Scientist: The target is a helix-turn-helix transcriptional regulator from Actinomycetes, possibly just one domain of it, and the binder is a nanobody.

Target sequence: MDTNRARPWTTKEASEATGIPVGTLNYWRHIGAGPAYAKVGRKVLYDPATVWAWIDAHQRDPEAVGA

Starting nanobody: QVQLQESGGGLVQAGSSLRLACAATGSDVSDLPVGWYRQAPGKQRGMVAIILRNGRTHYADSVKGRFTISRDNAKNTVYLQMNSLKPEDTATYYCHAVDASYYGAGSKYSHYWGQGTQVTVSS

Computed backbone of the complex, before any changes:
């Protein structure tokens, strides 16, 4: 319905697109880290643009991610 | 305040090339991840290509080897070079940028979309 956003990714699709393992994405959600996501019922959905923005923010300096 | 304007779409025959351009104002394209998405009638908007601030690129499997995203900082423009076009590439193509300056303690990202440019590939 909303034509102004991209089709969301499942965790598997996010993993396939980015190379981040499914287990890592699952772990990050468990500890409150990683890209933002939505829960719709039992489904976890990622917005592709939000995932890329998160990756962009965390790939520039590994020390900045760890602080 | 980021504004994006796409251009370069058209009607072409299969096997042809097109270059799309996304001209930005309100921010430097080097300061944002910028991407191309496309939407065919009756379908959701799907990711095509992205260029990150550090210059790394990623592509949907359906376009790898045929499409190339690039950035020209002097012109504040992101390009999508589309080679070996197929009828399946027919869609409205949208430029997208995310302003990561709101990213932090779980803040919302600002998403900016252009108005779209139509690409139609005939057999």
């Amino acid at each position: 319905m909303d034509t102004n956003r991209a089709r969301p990714w499942t965790t598997k699709e996010a993993s396939e697109a980015t190379g981040i393992p499914v287990g890592t994405l699952n772990y990050w959600r468990h500890i409150g880290a990683g890209p933002a996501y939505a829960k719709v019922g039992r489904k976890v959905l990622y917005d592709p643009a939000t995932v890329w923005a998160w990756i962009d923010a965390h790939q520039r300096d590994p020390e900045a991610v760890g602080a | 305040q980021v504004q994006l304007q796409e251009s370069g779409g058209g009607l072409v025959q299969a096997g042809s090339s097109l270059r799309l351009a996304c001209a930005a104002t309100g921010s430097d394209v080097s300061d944002l991840p910028v991407g191309w998405y496309r939407q065919a009638p009756g379908k959701q908007r799907g990711m095509v290509a992205i260029i990150l601030r550090n210059g790394r690129t990623h592509y949907a499997d359906s376009v790898k080897g045929r499409f190339t995203i690039s950035r020209d900082n002097a012109k504040n423009t992101v390009y999508l070079q589309m080679n070996s076009l197929k009828p399946e590439d027919t869609a409205t193509y949208y430029c997208h940028a995310v302003d990561a300056s709101y990213y932090g303690a779980g803040s919302k990202y600002s998403h900016y979309w252009g108005q779209g440019t139509q690409v139609t590939v005939s057999s």

Where is the site?

Colleague: It covers the target's helical stretch from Pro48 to His58 and the loop from Asn4 to Pro8. Numbering is sequential along each chain, without an antibody scheme. All structures and binding effects here are computational predictions, not measurements. Each mutant is compared with the template, the best design so far.

Scientist: What does Pro33Gly/Arg53Gly/Arg56His do to the nanobody?

Colleague: It is a far poorer predicted binder, with no reliable placement on the target. In the template, Pro33 of CDR1 and Arg53 of CDR2 rest against target Asp56, and Arg53 adds a salt bridge and a backbone hydrogen bond. Binder Arg56 only grazes target Gln59. Stripping side chains from around the aspartate plausibly hurts, but the substitutions cannot be judged separately.

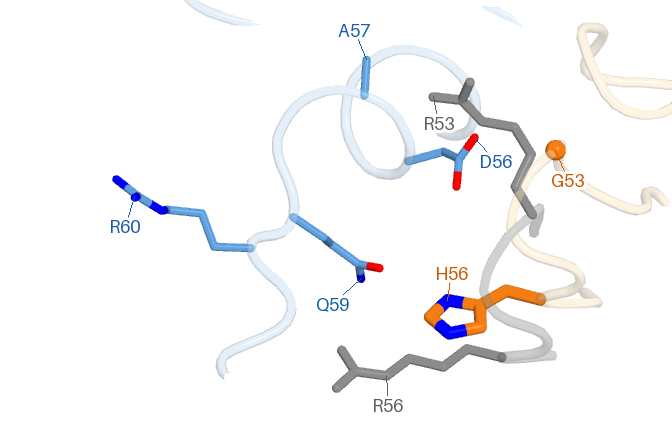
Arg53Gly and Arg56His near target Asp56, Ala57, Gln59 and Arg60, with old side chains gray, new ones orange and target residues blue. The close-ups each come from a single predicted structure, whose polar contacts are dashed; a bond that most other predictions lack is treated as absent in the text.

Scientist: And Ile50Val, in CDR2?

Colleague: It is expected to enhance affinity and becomes the template. Both side chains lie against target Trp52, so the contacts do not explain the gain. Valine, one carbon shorter, may fit more comfortably beside the large ring.

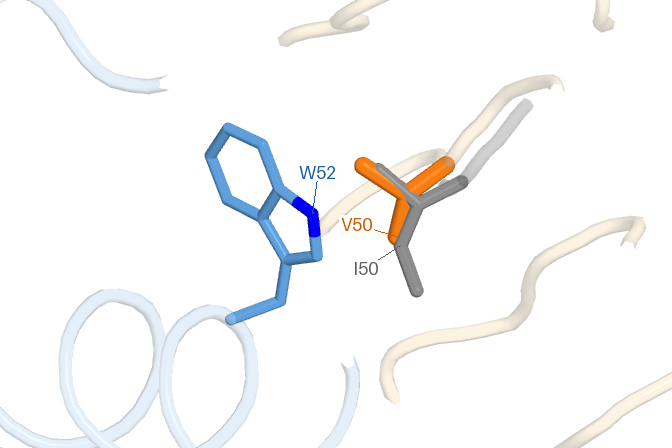
Ile50Val beside target Trp52.

Scientist: How does Val98Ile fare in CDR3?

Colleague: It is a better predicted binder and is carried forward. Valine touches target Ala53, while isoleucine also reaches Ala49, which binder His111 stops touching. The small alanines may leave room for a longer nonpolar side chain.

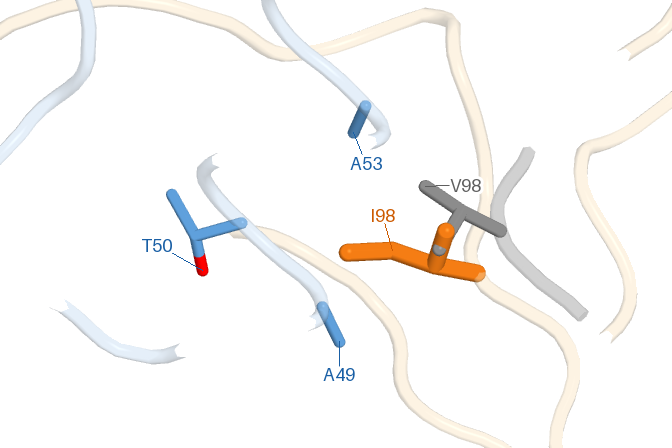
Val98Ile with target Ala49, Thr50 and Ala53.

Scientist: What about Val34Met, in CDR1?

Colleague: It is predicted to be tolerated, without benefit, so the template stays. Neither residue makes lasting contact with the target. A hydrogen bond from framework Tyr37 to the backbone of target Ala49 disappears at no evident cost.

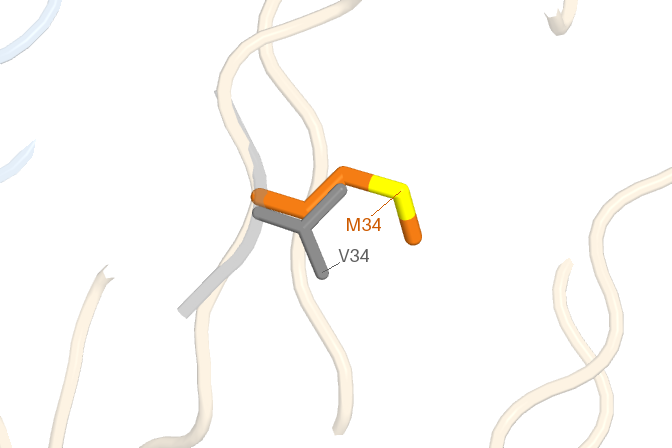
Val34Met, with no target residue close enough to draw.

Scientist: Suppose the substitution is Ile98Thr?

Colleague: It is about level by the score, and isoleucine stays. Threonine keeps target Ala53 but loses Ala49, which binder His111 picks up again. These contacts resemble valine's, so reaching Ala49 cannot fully explain isoleucine's earlier gain.

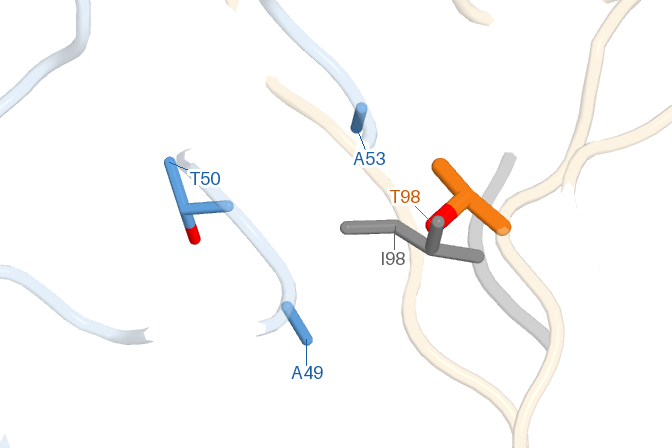
Ile98Thr with target Ala49, Thr50 and Ala53.

Scientist: What happens with Val50Leu/Arg56Phe/Ile98Val?

Colleague: That mutant is expected to be a much weaker binder, and its position on the target is uncertain. It alters the residue against target Trp52, puts an aromatic ring where arginine brushes target Gln59, and reverses the substitution at 98. Valine there is compatible with a defined complex earlier, so the other two are likelier causes, though neither is isolated.

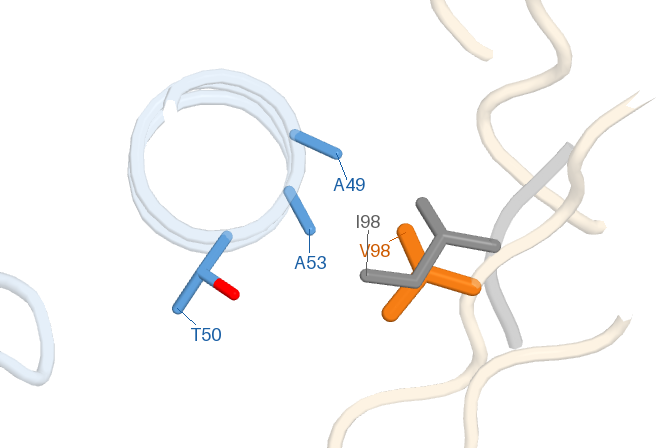
Ile98Val with target Ala49, Thr50 and Ala53.

Scientist: And His96Leu, in CDR3?

Colleague: It is predicted to be very damaging. Histidine and leucine both make only glancing contact with target Ala49, so the contacts offer no explanation. Histidine's flat, polar ring may help support the nanobody's binding surface.

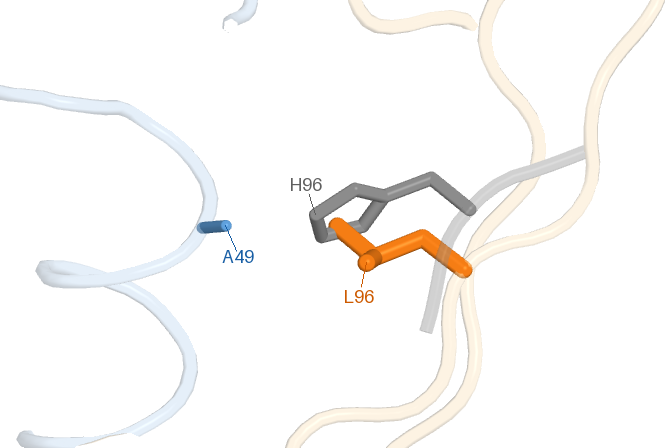
His96Leu near target Ala49.

Scientist: How does Pro33Asn compare?

Colleague: It is inferior by the score. Asparagine still meets target Asp56, but binder Arg53 loses its backbone hydrogen bond to that residue, and binder Tyr37 loses its bond to target Ala49. Proline's rigid ring may help keep the neighbouring loops in position.

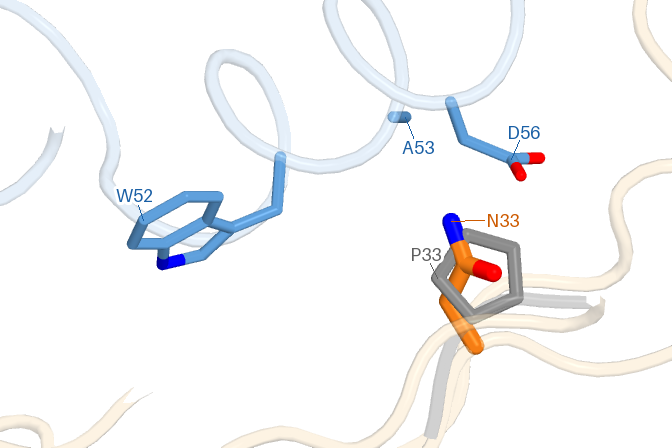
Pro33Asn with target Trp52, Ala53 and Asp56.

Scientist: What is the effect of Leu52Phe, in CDR2?

Colleague: It is expected to reduce affinity sharply. The template's leucine sits against target Asp56, whereas the mutant yields no dependable complex. Phenylalanine is also hydrophobic, so its broader, stiffer shape may be the problem.

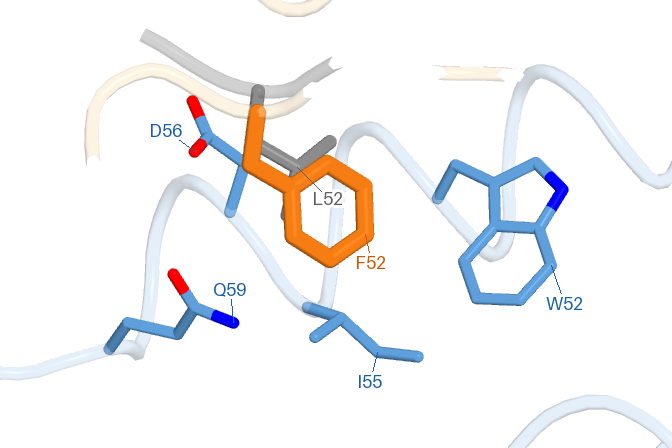
Leu52Phe among target Trp52, Ile55, Asp56 and Gln59.

Scientist: And Arg53Ile?

Colleague: It is a much poorer predicted binder. Isoleucine retains the packing and the backbone hydrogen bond with target Asp56, but cannot form the salt bridge. That suggests the positive charge facing the carboxylate is a major part of arginine's contribution.

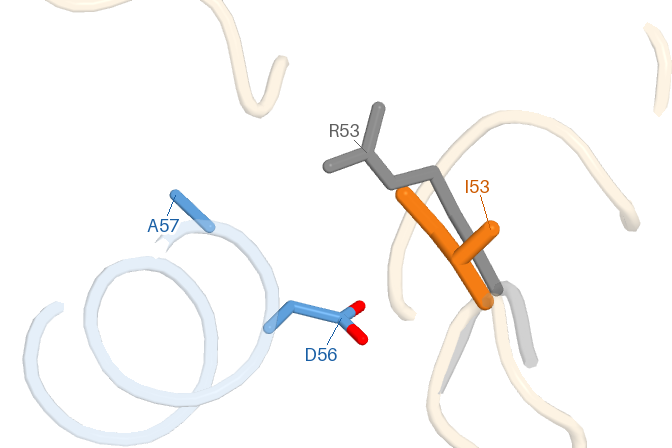
Arg53Ile beside target Asp56 and Ala57.

Scientist: What comes of Ile98Tyr/Ala100Gly/Gly104Arg, all in CDR3?

Colleague: The mutant is far inferior by the score. Tyrosine keeps target Ala53 but loses Ala49, and binder Tyr109 comes away from target Thr50 and Ala53. Positions 100 and 104 have no steady target contact before or after. The new ring may displace Tyr109, although the glycine changes could also reshape the loop.

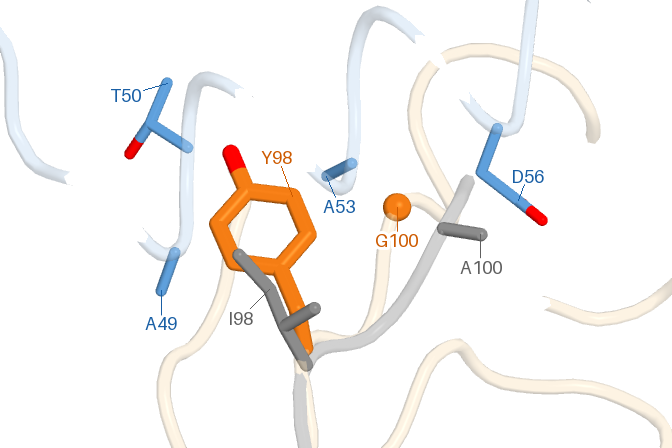
Ile98Tyr and Ala100Gly with target Ala49, Thr50, Ala53 and Asp56.

Scientist: How about Leu52His?

Colleague: It is predicted to be highly damaging, and no trustworthy binding arrangement emerges to replace leucine's packing on target Asp56. Histidine could in principle hydrogen-bond to aspartate, but its resemblance to the phenylalanine result suggests that rings fit poorly here.

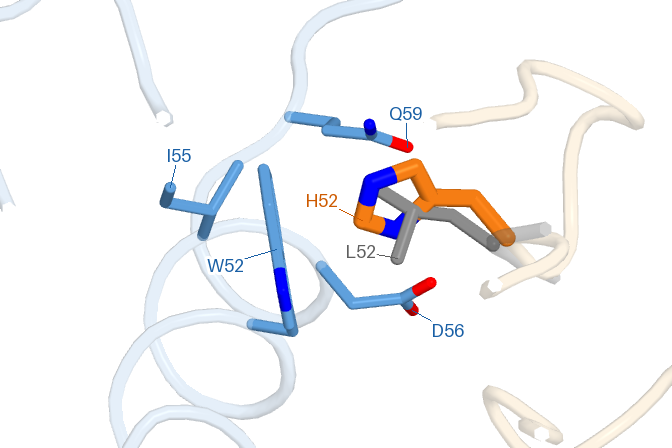
Leu52His among target Trp52, Ile55, Asp56 and Gln59.

Scientist: What does Val50Ile/Leu52Val/Tyr109Phe give?

Colleague: It is expected to be a far weaker binder, with no convincing placement. The substitutions restore isoleucine at the target Trp52 contact, shorten the side chain against target Asp56, and remove the hydroxyl from the ring on target Thr50 and Ala53. Each is chemically conservative, but together they disturb three contact points, and the blame cannot be divided.

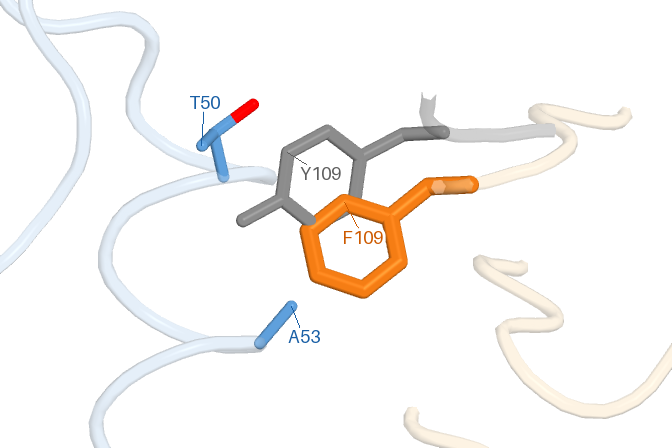
Tyr109Phe, superimposed on the template's pose, with target Thr50 and Ala53.

Scientist: And Asp28Ser/Ala105Gly/Ser110Thr?

Colleague: This is predicted to be advantageous and becomes the template. Position 28 in CDR1 and positions 105 and 110 in CDR3 make no sustained target contact in either form, yet binder Tyr102 gains contact with target Ala57. An indirect effect on loop shape is plausible, with no single substitution earning the credit.

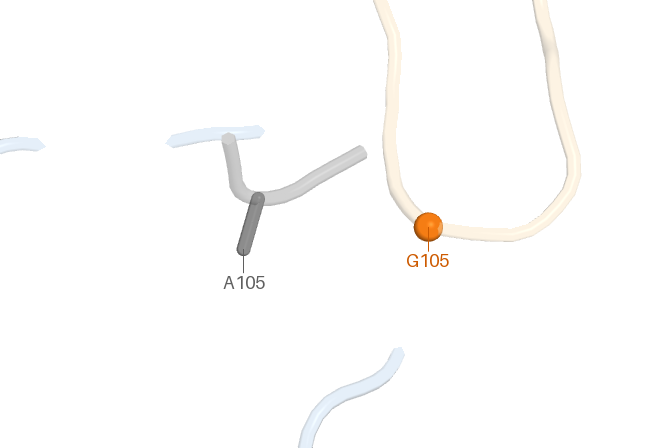
Ala105Gly, with the earlier binder superimposed on the mutant's pose and no target residue close enough to draw.

Scientist: What follows from Pro33Arg?

Colleague: It is expected to reduce affinity greatly. Proline's contact with target Asp56 gives way to an unresolved complex. A positive charge near aspartate sounds attractive, but binder Arg53 already supplies one, and a long, flexible side chain may not substitute for the compact ring.

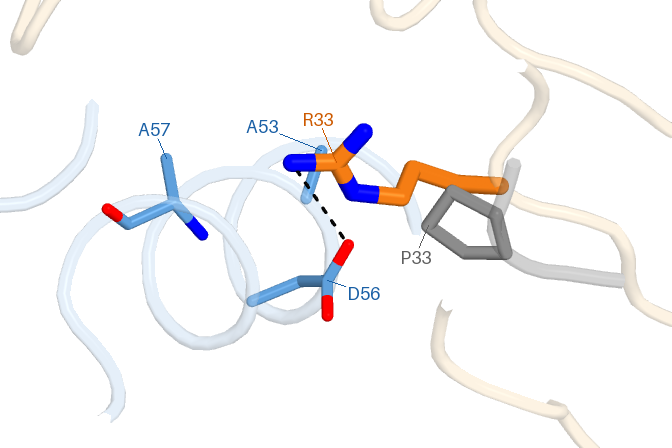
Pro33Arg near target Ala53, Asp56 and Ala57.

Scientist: How does Tyr102Arg, in CDR3, turn out?

Colleague: Predicted affinity is essentially unchanged, so tyrosine stays. Its ring lies on target Ala57 and His58, while arginine finds no steady partner. That packing therefore seems dispensable, and it is a doubtful explanation for the triple mutant's gain.

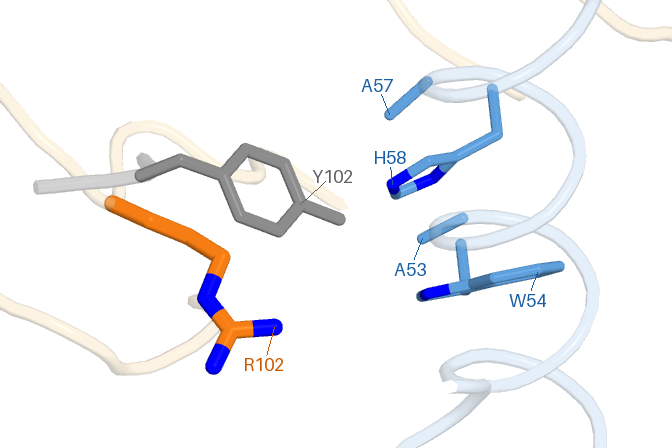
Tyr102Arg with target Ala53, Trp54, Ala57 and His58.

Scientist: And His58Thr, in the nanobody's CDR2?

Colleague: It is a poorer predicted binder. Threonine still touches target Trp52, binder Leu52 now does too, and binder Met47 reaches target Trp9. However, binder Tyr37 loses its hydrogen bond to target Ala49, and binder Tyr102 leaves target Ala57. Histidine's ring may suit the tryptophan better, and the added contacts evidently do not compensate.

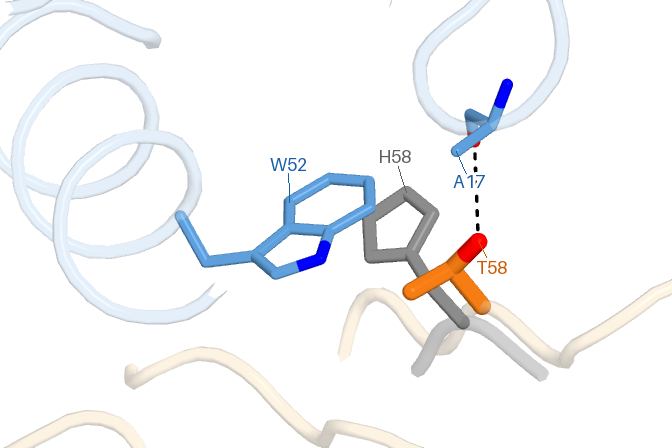
His58Thr with target Ala17 and Trp52.

Scientist: What about Pro33Tyr?

Colleague: It is much inferior by the score, and the nanobody has no well-defined position. Tyrosine may be too bulky for the spot proline occupies against target Asp56. With asparagine and arginine also falling short, both compactness and rigidity probably matter.

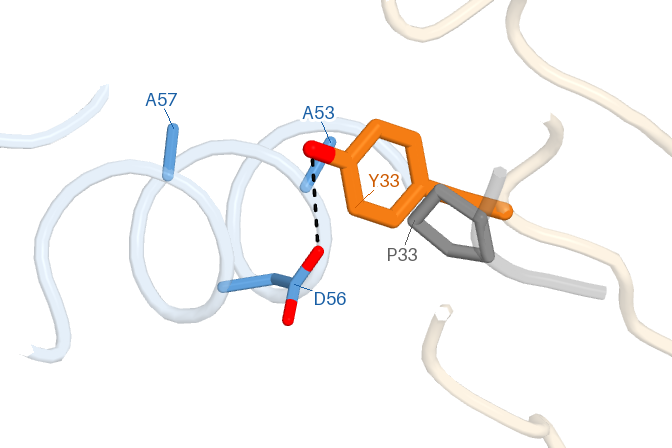
Pro33Tyr near target Ala53, Asp56 and Ala57.

Scientist: Which design is best overall?

Colleague: The one carrying Asp28Ser/Ile50Val/Val98Ile/Ala105Gly/Ser110Thr. It is expected to be a much stronger binder than the starting nanobody, although confidence in its modelled interface is only moderate.

Its sequence is: QVQLQESGGGLVQAGSSLRLACAATGSSVSDLPVGWYRQAPGKQRGMVAVILRNGRTHYADSVKGRFTISRDNAKNTVYLQMNSLKPEDTATYYCHAIDASYYGGGSKYTHYWGQGTQVTVSS

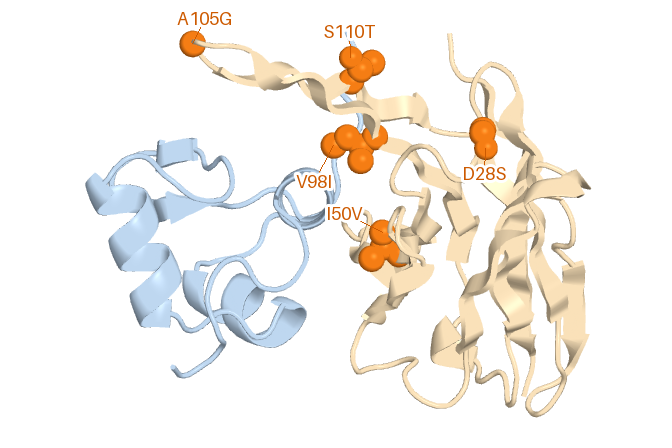
The whole final complex, with the target pale blue, the binder pale orange and side chains that differ from the start as orange spheres.

Scientist: So what does this target want from a binder?

Colleague: Around target Asp56, the predictions favor a compact, rigid Pro33, an aliphatic Leu52 and a positively charged Arg53. Against target Trp52, they favor the small hydrophobic Val50 and the ring of binder His58, alongside Met47. Over target Ala49, Thr50 and Ala53, they favor isoleucine or threonine at 98, with His96 and Tyr109 retained. Framework Tyr37, Gln44, Arg45 and Trp113 meet the target's N-terminal loop, though no mutant tests them. Binder positions 34 and 102 appear more forgiving.

The predictions argue against replacing Pro33, putting rings at 52, removing the charge at 53, or placing leucine at 96. They favor modest adjustments that preserve the fit around the target's aspartate and tryptophan.